Substitutions in a minibinder against a PIN domain protein

The target is a PIN domain-containing protein from Candidatus Gottesmanbacteria.

Target sequence: MTSILSGKWVFDSNIFIYFLDQSSPFFEQSKTLFAEIISGKIKAYCGQQNIIEVERILIQRYKRKISETIPKMKILIKEFSFWVLTPFPYTIKTFHSLVPSIKPGGDFFDYYLAATMLDNGIDRIFTVNTKDFSNIKEIEAVNPFV

Starting binder sequence: EREREERRREIRKGREAKVKYIAAFLRSDDPAESEAMKVILSRITKKLRERLRRQEERMKRRRRRRRRRRRR

Predicted starting complex, target first:
Amino acid sequence: MTSILSGKWVFDSNIFIYFLDQSSPFFEQSKTLFAEIISGKIKAYCGQQNIIEVERILIQRYKRKISETIPKMKILIKEFSFWVLTPFPYTIKTFHSLVPSIKPGGDFFDYYLAATMLDNGIDRIFTVNTKDFSNIKEIEAVNPFV
Amino acid sequence: EREREERRREIRKGREAKVKYIAAFLRSDDPAESEAMKVILSRITKKLRERLRRQEERMKRRRRRRRRRRRR
């Protein structure tokens, strides 16, 4: 892991999924990335939105029980000391200021995550889908697995 | 120097073990297995925490010795 990956980073939902699915193509790299949180090199953040999306994917796509998934996500957040970002009452306005740059077919909820990040003073995100953020010039999106 | 490097390696291995075990715990869908894994995770975490505490105390003692030598 290079010093470029150090500091404050939001983890997008797909980063969690690679860590939680041992058959995924970046499972080994994700373990190395998560170890850097414990070492202190990475200050890890995620949005409330990311937690909800990971839980939805685990339950609906991976067919995990709700009664197992919710407590285990709480443990994950706690064990890695993720700082959970919440939107503010004004975050909808931040979102509306960003959304005019959206590409056809772009995901409004990626833009809401970006608005939540900026309102919390965080402008860097780990995601494998860096193109989803490419028109938001205030955000630096990096794929940590390449 | 060799002892310091071995202690750093031990701490790094402890972090890797914790991450590996957390990943396995999160993948388990058997409640009995999950409860057993929580106990082991707690033990791994306690071991790592104690190693880090010892390392911090060694660094504090080294800083105090260096300050005393500079004052003399």
């Amino acid at each position: 892991m290079t010093s470029i990956l150090s500091g404050k980073w939001v983890f997008d939902s797909n980063i969690f999924i690679y860590f939680l699915d041992q058959s995924s193509p970046f499972f080994e790299q994700s373990k190395t990335l998560f170890a850097e949180i414990i070492s202190g090199k990475i200050k890890a953040y995620c949005g409330q939105q990311n937690i909800i999306e990971v839980e939805r994917i685990l339950i609906q796509r991976y067919k995990r029980k709700i009664s197992e998934t919710i407590p285990k996500m709480k443990i994950l957040i706690k064990e890695f000391s993720f700082w959970v970002l919440t939107p503010f009452p004004y975050t909808i306005k931040t979102f509306h200021s960003l959304v005019p740059s959206i590409k056809p077919g772009g995901d409004f909820f990626d833009y809401y995550l970006a608005a939540t990040m900026l309102d919390n003073g965080i402008d860097r995100i780990f995601t494998v889908n860096t193109k989803d953020f490419s028109n938001i010039k205030e955000i630096e999106a990096v794929n940590p697995f390449v | 120097e060799r002892e310091r490097e071995e202690r750093r390696r031990e701490i790094r291995k402890g972090r890797e073990a914790k991450v590996k075990y957390i990943a396995a715990f999160l993948r388990s869908d058997d409640p009995a297995e999950s409860e057993a894994m929580k106990v082991i995770l707690s033990r791994i975490t306690k071991k790592l925490r104690e190693r880090l505490r010892r390392q911090e105390e060694r660094m504090k003692r080294r800083r105090r010795r260096r300050r005393r030598r500079r004052r003399r």

All structures here are computed, and each change in binding reflects a model's assessment of the variant's interface rather than a measurement.

Is a variant with valine 19 to asparagine, phenylalanine 25 to aspartate and proline 31 to asparagine predicted to bind more tightly or more loosely than the starting binder, our first template?

Prediction: Far more loosely. In the binder's first helix, Val19 sits among the target's Phe19, Lys31, Phe34, Ala35 and Phe80, while Phe25 lies against target Lys72 and Ile75. Pro31, in the second helix, only grazes target Glu68. The variant cannot be placed reliably, probably because polar groups replace two hydrophobic contacts, though the three effects cannot be separated. The template stays.

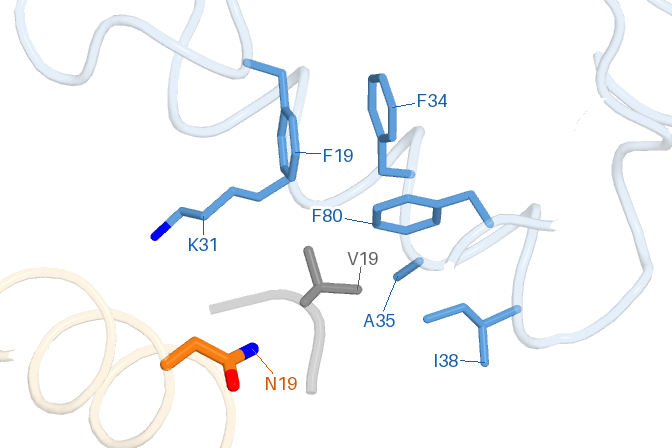
Valine 19 to asparagine is laid onto the template's pose near target Phe19, Phe34 and Phe80, with the old side chain gray, the new one orange and target residues blue. In every panel, a dashed line is a polar contact in that particular model; the text counts only contacts that most of the models share.

Does leucine 26 to alanine give better predicted affinity than the template has?

Prediction: No, poorer affinity. Leu26, near the end of the first helix, nestles against target Leu20, Lys72 and Leu76, and its backbone hydrogen bonds to target Arg64. With alanine, no dependable binding arrangement emerges. A methyl group is presumably too short to fill that space, and we keep leucine.

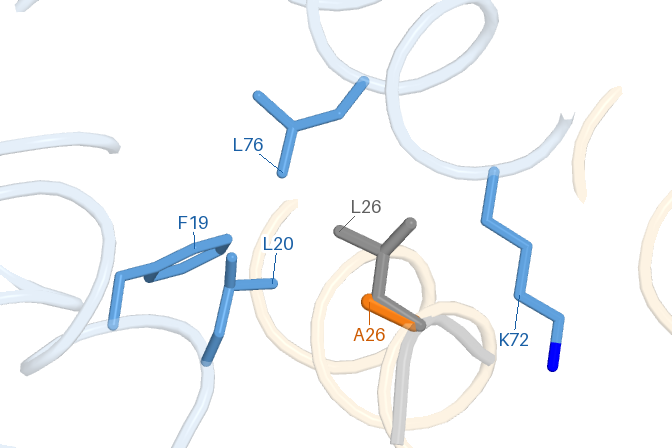
Leucine 26 to alanine is shown beside target Phe19, Leu20, Lys72 and Leu76.

Should we expect better or worse binding after glutamate 16 to methionine?

Prediction: Better. Glu16, in the first helix, has no consistent partner, whereas methionine rests against target Lys31. Lysine carries its charge on a long hydrocarbon stem, which may give a flexible nonpolar side chain a useful surface. This variant becomes the template.

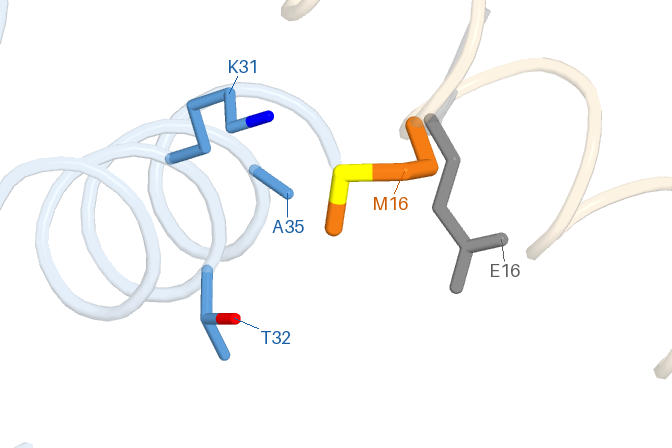
Glutamate 16 to methionine is shown with target Lys31, Thr32 and Ala35.

Would the arginine 9 to alanine variant be expected to bind less well than the template?

Prediction: No, about as well. Neither residue engages the target steadily from this early part of the first helix. Elsewhere, binder Lys38 settles against target Ile75 without evident benefit. The template keeps Arg9.

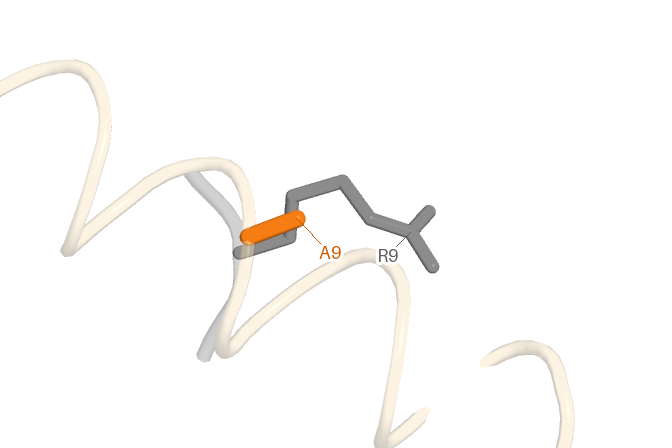
Arginine 9 to alanine is shown with no target residue near enough to draw.

Is serine 34 to glutamate a predicted gain, loss or wash?

Prediction: A loss. Ser34, in the second helix, hydrogen bonds to target Lys72. Glutamate makes a salt bridge with the same lysine, but binder Ala23 loses contact with target Phe27. The longer side chain may win its charge pair at the expense of the wider fit, and serine stays.

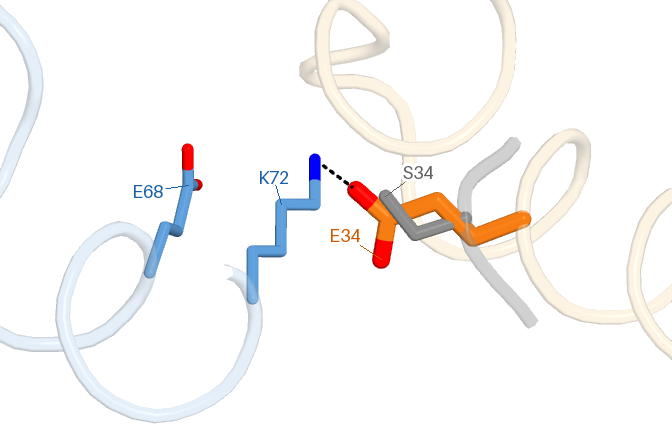
Serine 34 to glutamate appears beside target Glu68 and Lys72.

With arginine 15 to glutamine and lysine 20 to serine, is the modelled binding tighter or looser than the template's?

Prediction: Tighter. Both positions lie in the first helix. Gln15 leans on target Ile38 and Ser39 as arginine did, and Ser20, like lysine, only brushes target Lys31. What is new is a salt bridge from binder Arg12 to target Glu36. Shedding positive charge, particularly near a target lysine, may also help, but neither substitution is tested alone. Both enter the template.

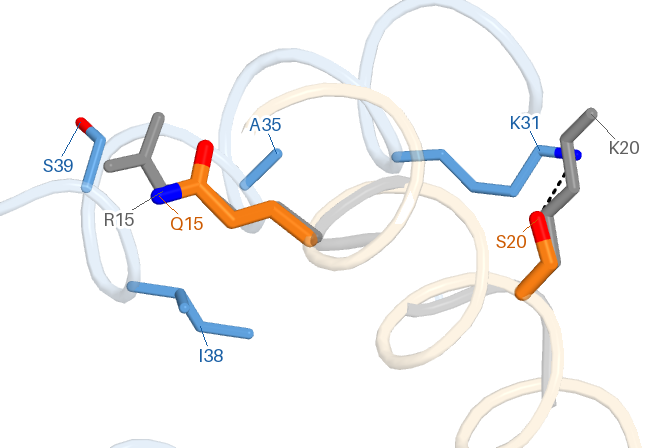
Arginine 15 to glutamine and lysine 20 to serine are shown with target Lys31, Ile38 and Ser39.

Do phenylalanine 25 to asparagine and lysine 38 to aspartate improve the predicted affinity?

Prediction: No, it is much poorer. Asn25 hardly reaches target Lys72, giving up phenylalanine's backbone hydrogen bond to it and the packing on target Ile75. Asp38, in the second helix, also loses touch with that isoleucine. The binder shifts, forming some new contacts but breaking the salt bridge from its Lys18 to target Glu79. Short polar side chains seem ill suited to covering this patch, and neither is kept.

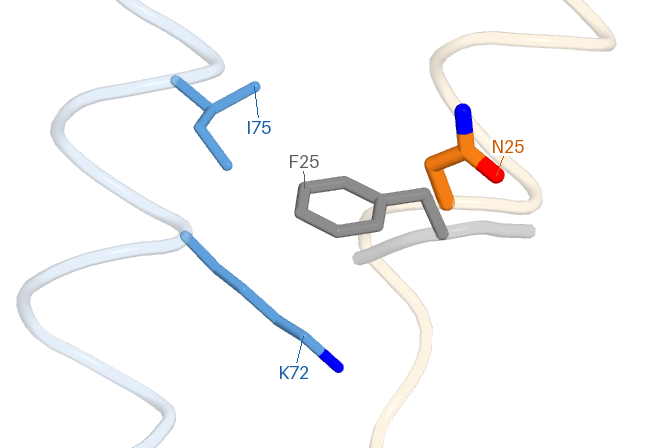
Phenylalanine 25 to asparagine is shown against target Lys72 and Ile75.

Would the modelled binding be better or worse after leucine 41 to lysine?

Prediction: Far worse. Leu41, in the second helix, lies against target Glu79, so a positive charge might seem a natural match. Yet the variant finds no trustworthy placement. Leucine's nonpolar bulk probably matters more here than a possible salt bridge, and it stays.

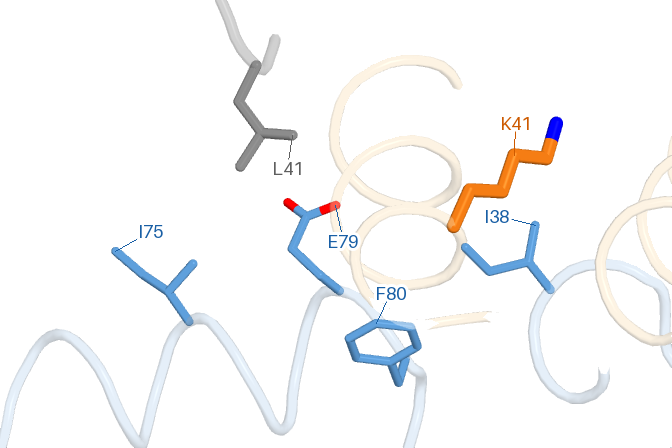
Leucine 41 to lysine is laid onto the template's pose near target Ile75, Glu79 and Phe80.

Would a variant with glutamine 15 to isoleucine, lysine 18 to tyrosine and arginine 27 to aspartate be expected to bind less well?

Prediction: No, it would bind better. All three sit in the first helix. Ile15 keeps target Ile38 and Ser39 and adds Ala35, extending the nonpolar contact. Tyr18 still meets target Ile38 and trades the salt bridge with target Glu79 for a hydrogen bond. Asp27 retains the packing and hydrogen bond with target Gln22 and gains a salt bridge to target Arg64. Binder Thr45 also comes against target Glu79. Any of these could contribute, and all three substitutions join the template.

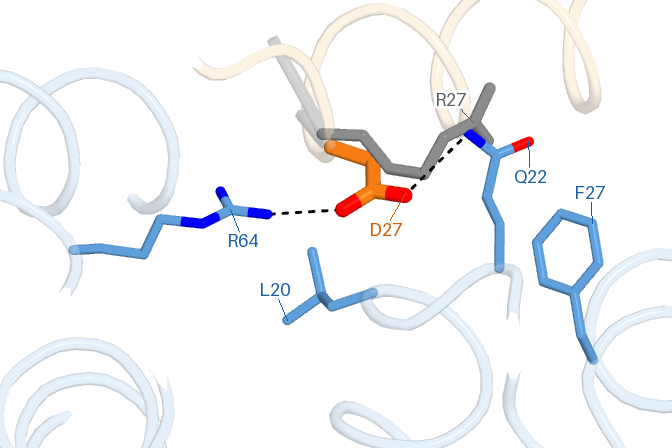
Arginine 27 to aspartate is shown with target Leu20, Gln22, Phe27 and Arg64.

Now take alanine 24 to asparagine, serine 34 to glycine and lysine 38 to leucine: a computed gain, loss or wash?

Prediction: A large loss. Asn24, in the first helix, turns a faint contact with target Gln22 into a hydrogen bond. However, Gly34 loses serine's bond to target Lys72, and Leu38 scarcely reaches target Ile75. Binder Phe25 also leaves target Lys72, and binder Leu41 leaves target Glu79. Glycine may loosen the second helix, though its share is unknown. The template is unchanged.

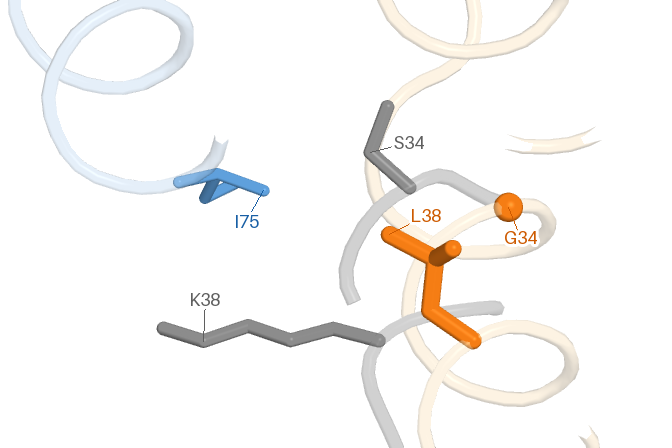
Lysine 38 to leucine and serine 34 to glycine are shown with target Ile75, the old binder laid onto the new pose.

Is a variant with arginine 12 to glutamate, tyrosine 18 to leucine and aspartate 27 to glutamine predicted to bind more tightly or more loosely?

Prediction: Neither; about as well. In the first helix, Glu12 forfeits the salt bridge to target Glu36, and Leu18 loses tyrosine's contacts. Gln27 gives up the bridge to target Arg64 but lies along target Leu20, Asp21 and Gln22, hydrogen bonding to the backbone of the last. Either the gains offset the losses or the lost contacts matter little. We keep the template.

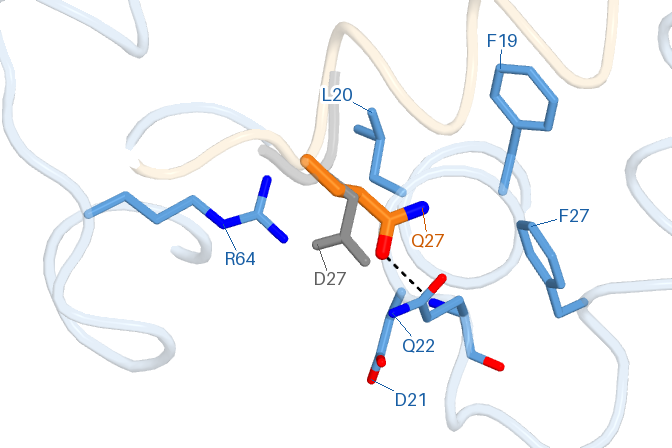
Aspartate 27 to glutamine appears among target Leu20, Asp21, Gln22 and Arg64.

Do valine 19 to aspartate, serine 20 to tryptophan and arginine 49 to histidine give better predicted affinity?

Prediction: No, far poorer affinity. In the current template, Ser20 hydrogen bonds to target Lys31, and Arg49, in the second helix, to the backbone of target Glu79. The variant has no reliable placement. Putting a charge into valine's aromatic pocket is a likely cause, consistent with the earlier variant carrying Asn19, but the other substitutions may also hurt. None is kept.

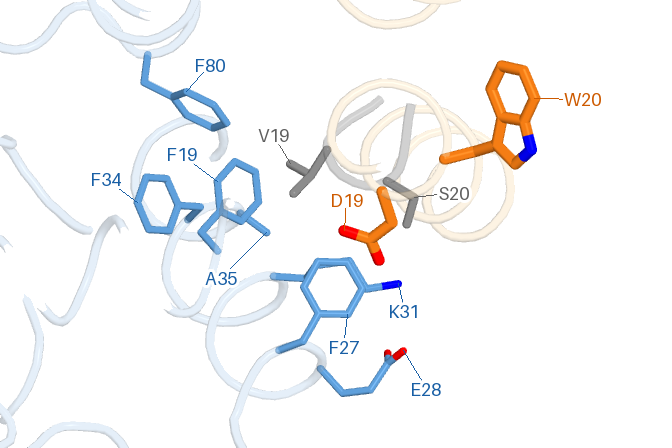
Valine 19 to aspartate and serine 20 to tryptophan are laid onto the template's pose near target Phe19, Lys31, Phe34 and Phe80.

Should we expect better or worse binding after alanine 24 to glycine, leucine 41 to isoleucine and arginine 49 to isoleucine?

Prediction: Much worse. Gly24 skims target Gln22 as alanine did, but Ile41 and Ile49 both lose contact with target Glu79, as do binder Ile22 and Thr45. Binder Ser34 also releases target Lys72. Glycine and isoleucine are less comfortable in helices than the residues they replace, which may disturb the fit. The template stands.

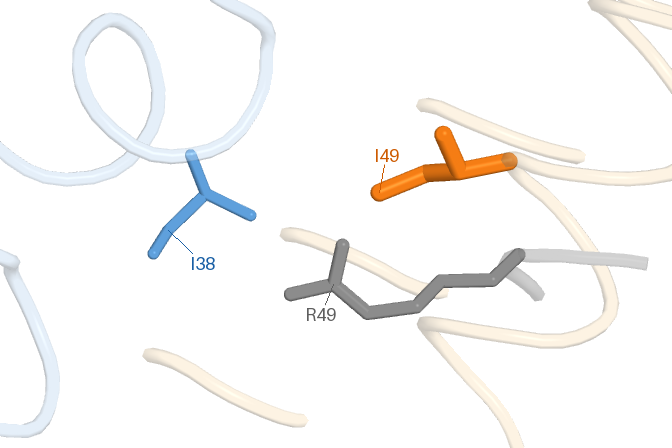
Arginine 49 to isoleucine is shown near target Ile38, the old binder laid onto the new pose.

Would a variant with alanine 24 to aspartate, alanine 36 to arginine and threonine 45 to alanine be expected to bind less well?

Prediction: No, better. Asp24 and the backbone of binder Ala23 now hydrogen bond to target Gln22, while binder Asp27 ceases to. In the second helix, position 36 still has no regular partner, and Ala45 gives up threonine's hydrogen bond and most of its contact with target Glu79. The new bonds may explain the gain, although Asn24 made a similar one in a much poorer variant. All three substitutions are carried forward.

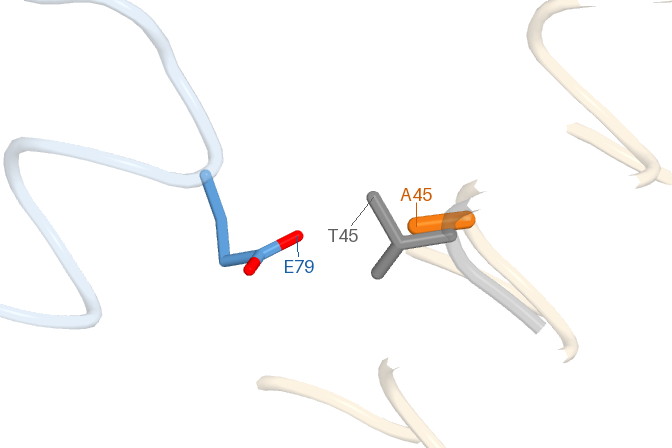
Threonine 45 to alanine is shown beside target Glu79.

What about aspartate 27 to phenylalanine, leucine 48 to phenylalanine and arginine 49 to valine: a predicted gain, loss or wash?

Prediction: A loss. Phe27 stays against target Gln22 and exchanges the salt bridge to target Arg64 for a backbone hydrogen bond. Phe48, in the second helix, meets target Ile38 more fully than leucine does. Val49, however, loses the salt bridge that Arg49 now makes with target Glu79, and binder Arg12 parts from target Glu36. The added packing apparently fails to compensate, and the template stays.

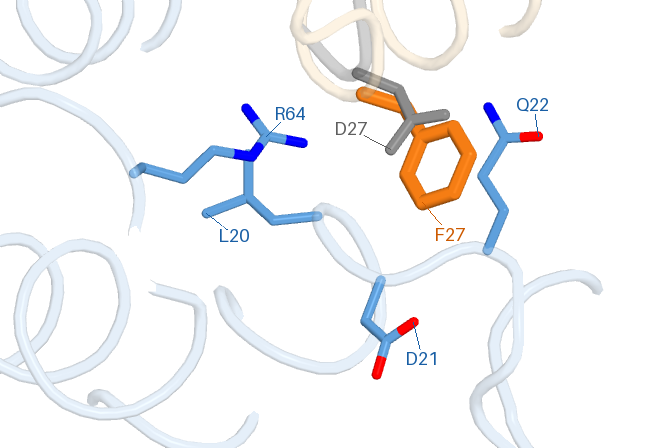
Aspartate 27 to phenylalanine is shown with target Leu20, Asp21, Gln22 and Arg64.

With aspartate 27 to phenylalanine alone, is the modelled binding tighter or looser than the template's?

Prediction: Neither; it is about the same. Phe27 makes the same exchange, and binder Ser28, in the loop, adds a backbone hydrogen bond to target Arg64. The salt bridge from position 27 thus looks replaceable, which points to position 48, position 49 or both in the preceding loss. Asp27 remains.

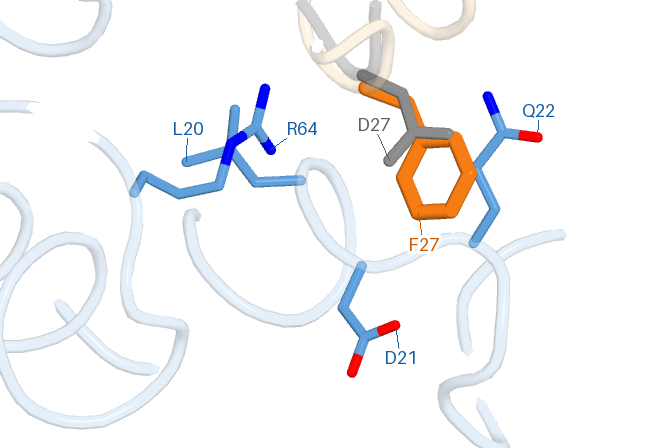
Aspartate 27 to phenylalanine appears beside target Gln22 and Arg64.

The best design overall is the template that took on Asp24, Arg36 and Ala45. Its interface is modelled with confidence, and it is predicted to bind far better than the starting binder.

Final sequence: EREREERRREIRKGIMAYVSYIADFLDSDDPAESERMKVILSRIAKKLRERLRRQEERMKRRRRRRRRRRRR

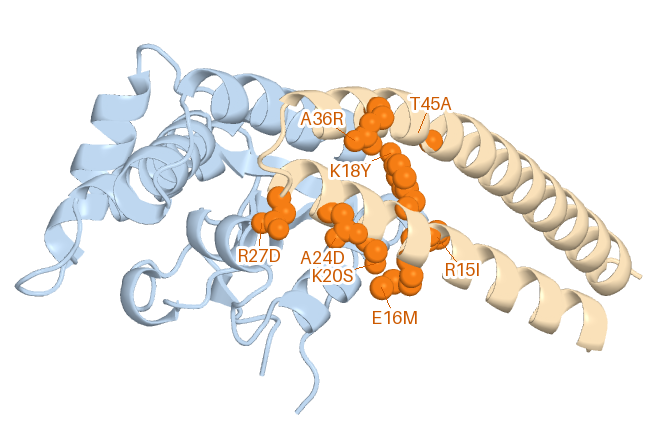
The whole final complex is shown with the target pale blue, the binder pale orange and the side chains that differ from the start as orange spheres.

What, then, does this target want from a binder? The predictions favor a hydrophobic face on the first helix. Binder Val19, Ile22 and Ala23 meet the target's phenylalanines, and binder Phe25 and Leu26 cover target Lys72, Ile75 and Leu76. Methionine at binder position 16 extends this face, and isoleucine at 15 may do the same. On the second helix, they favor a small hydrogen bonding serine at 34 for target Lys72, with leucine at 41 and probably arginine at 49 beside target Glu79.

At the edge, binder Asp24 and Asp27 suit target Gln22 and Arg64, although position 27 also tolerates quite different side chains. The predictions argue against shrinking Leu26, lengthening Ser34 to glutamate or putting lysine at 41, even where an opposite charge lies nearby. On the evidence of combined substitutions, they also discourage polar residues at binder positions 19 and 25, and glycine within the helices.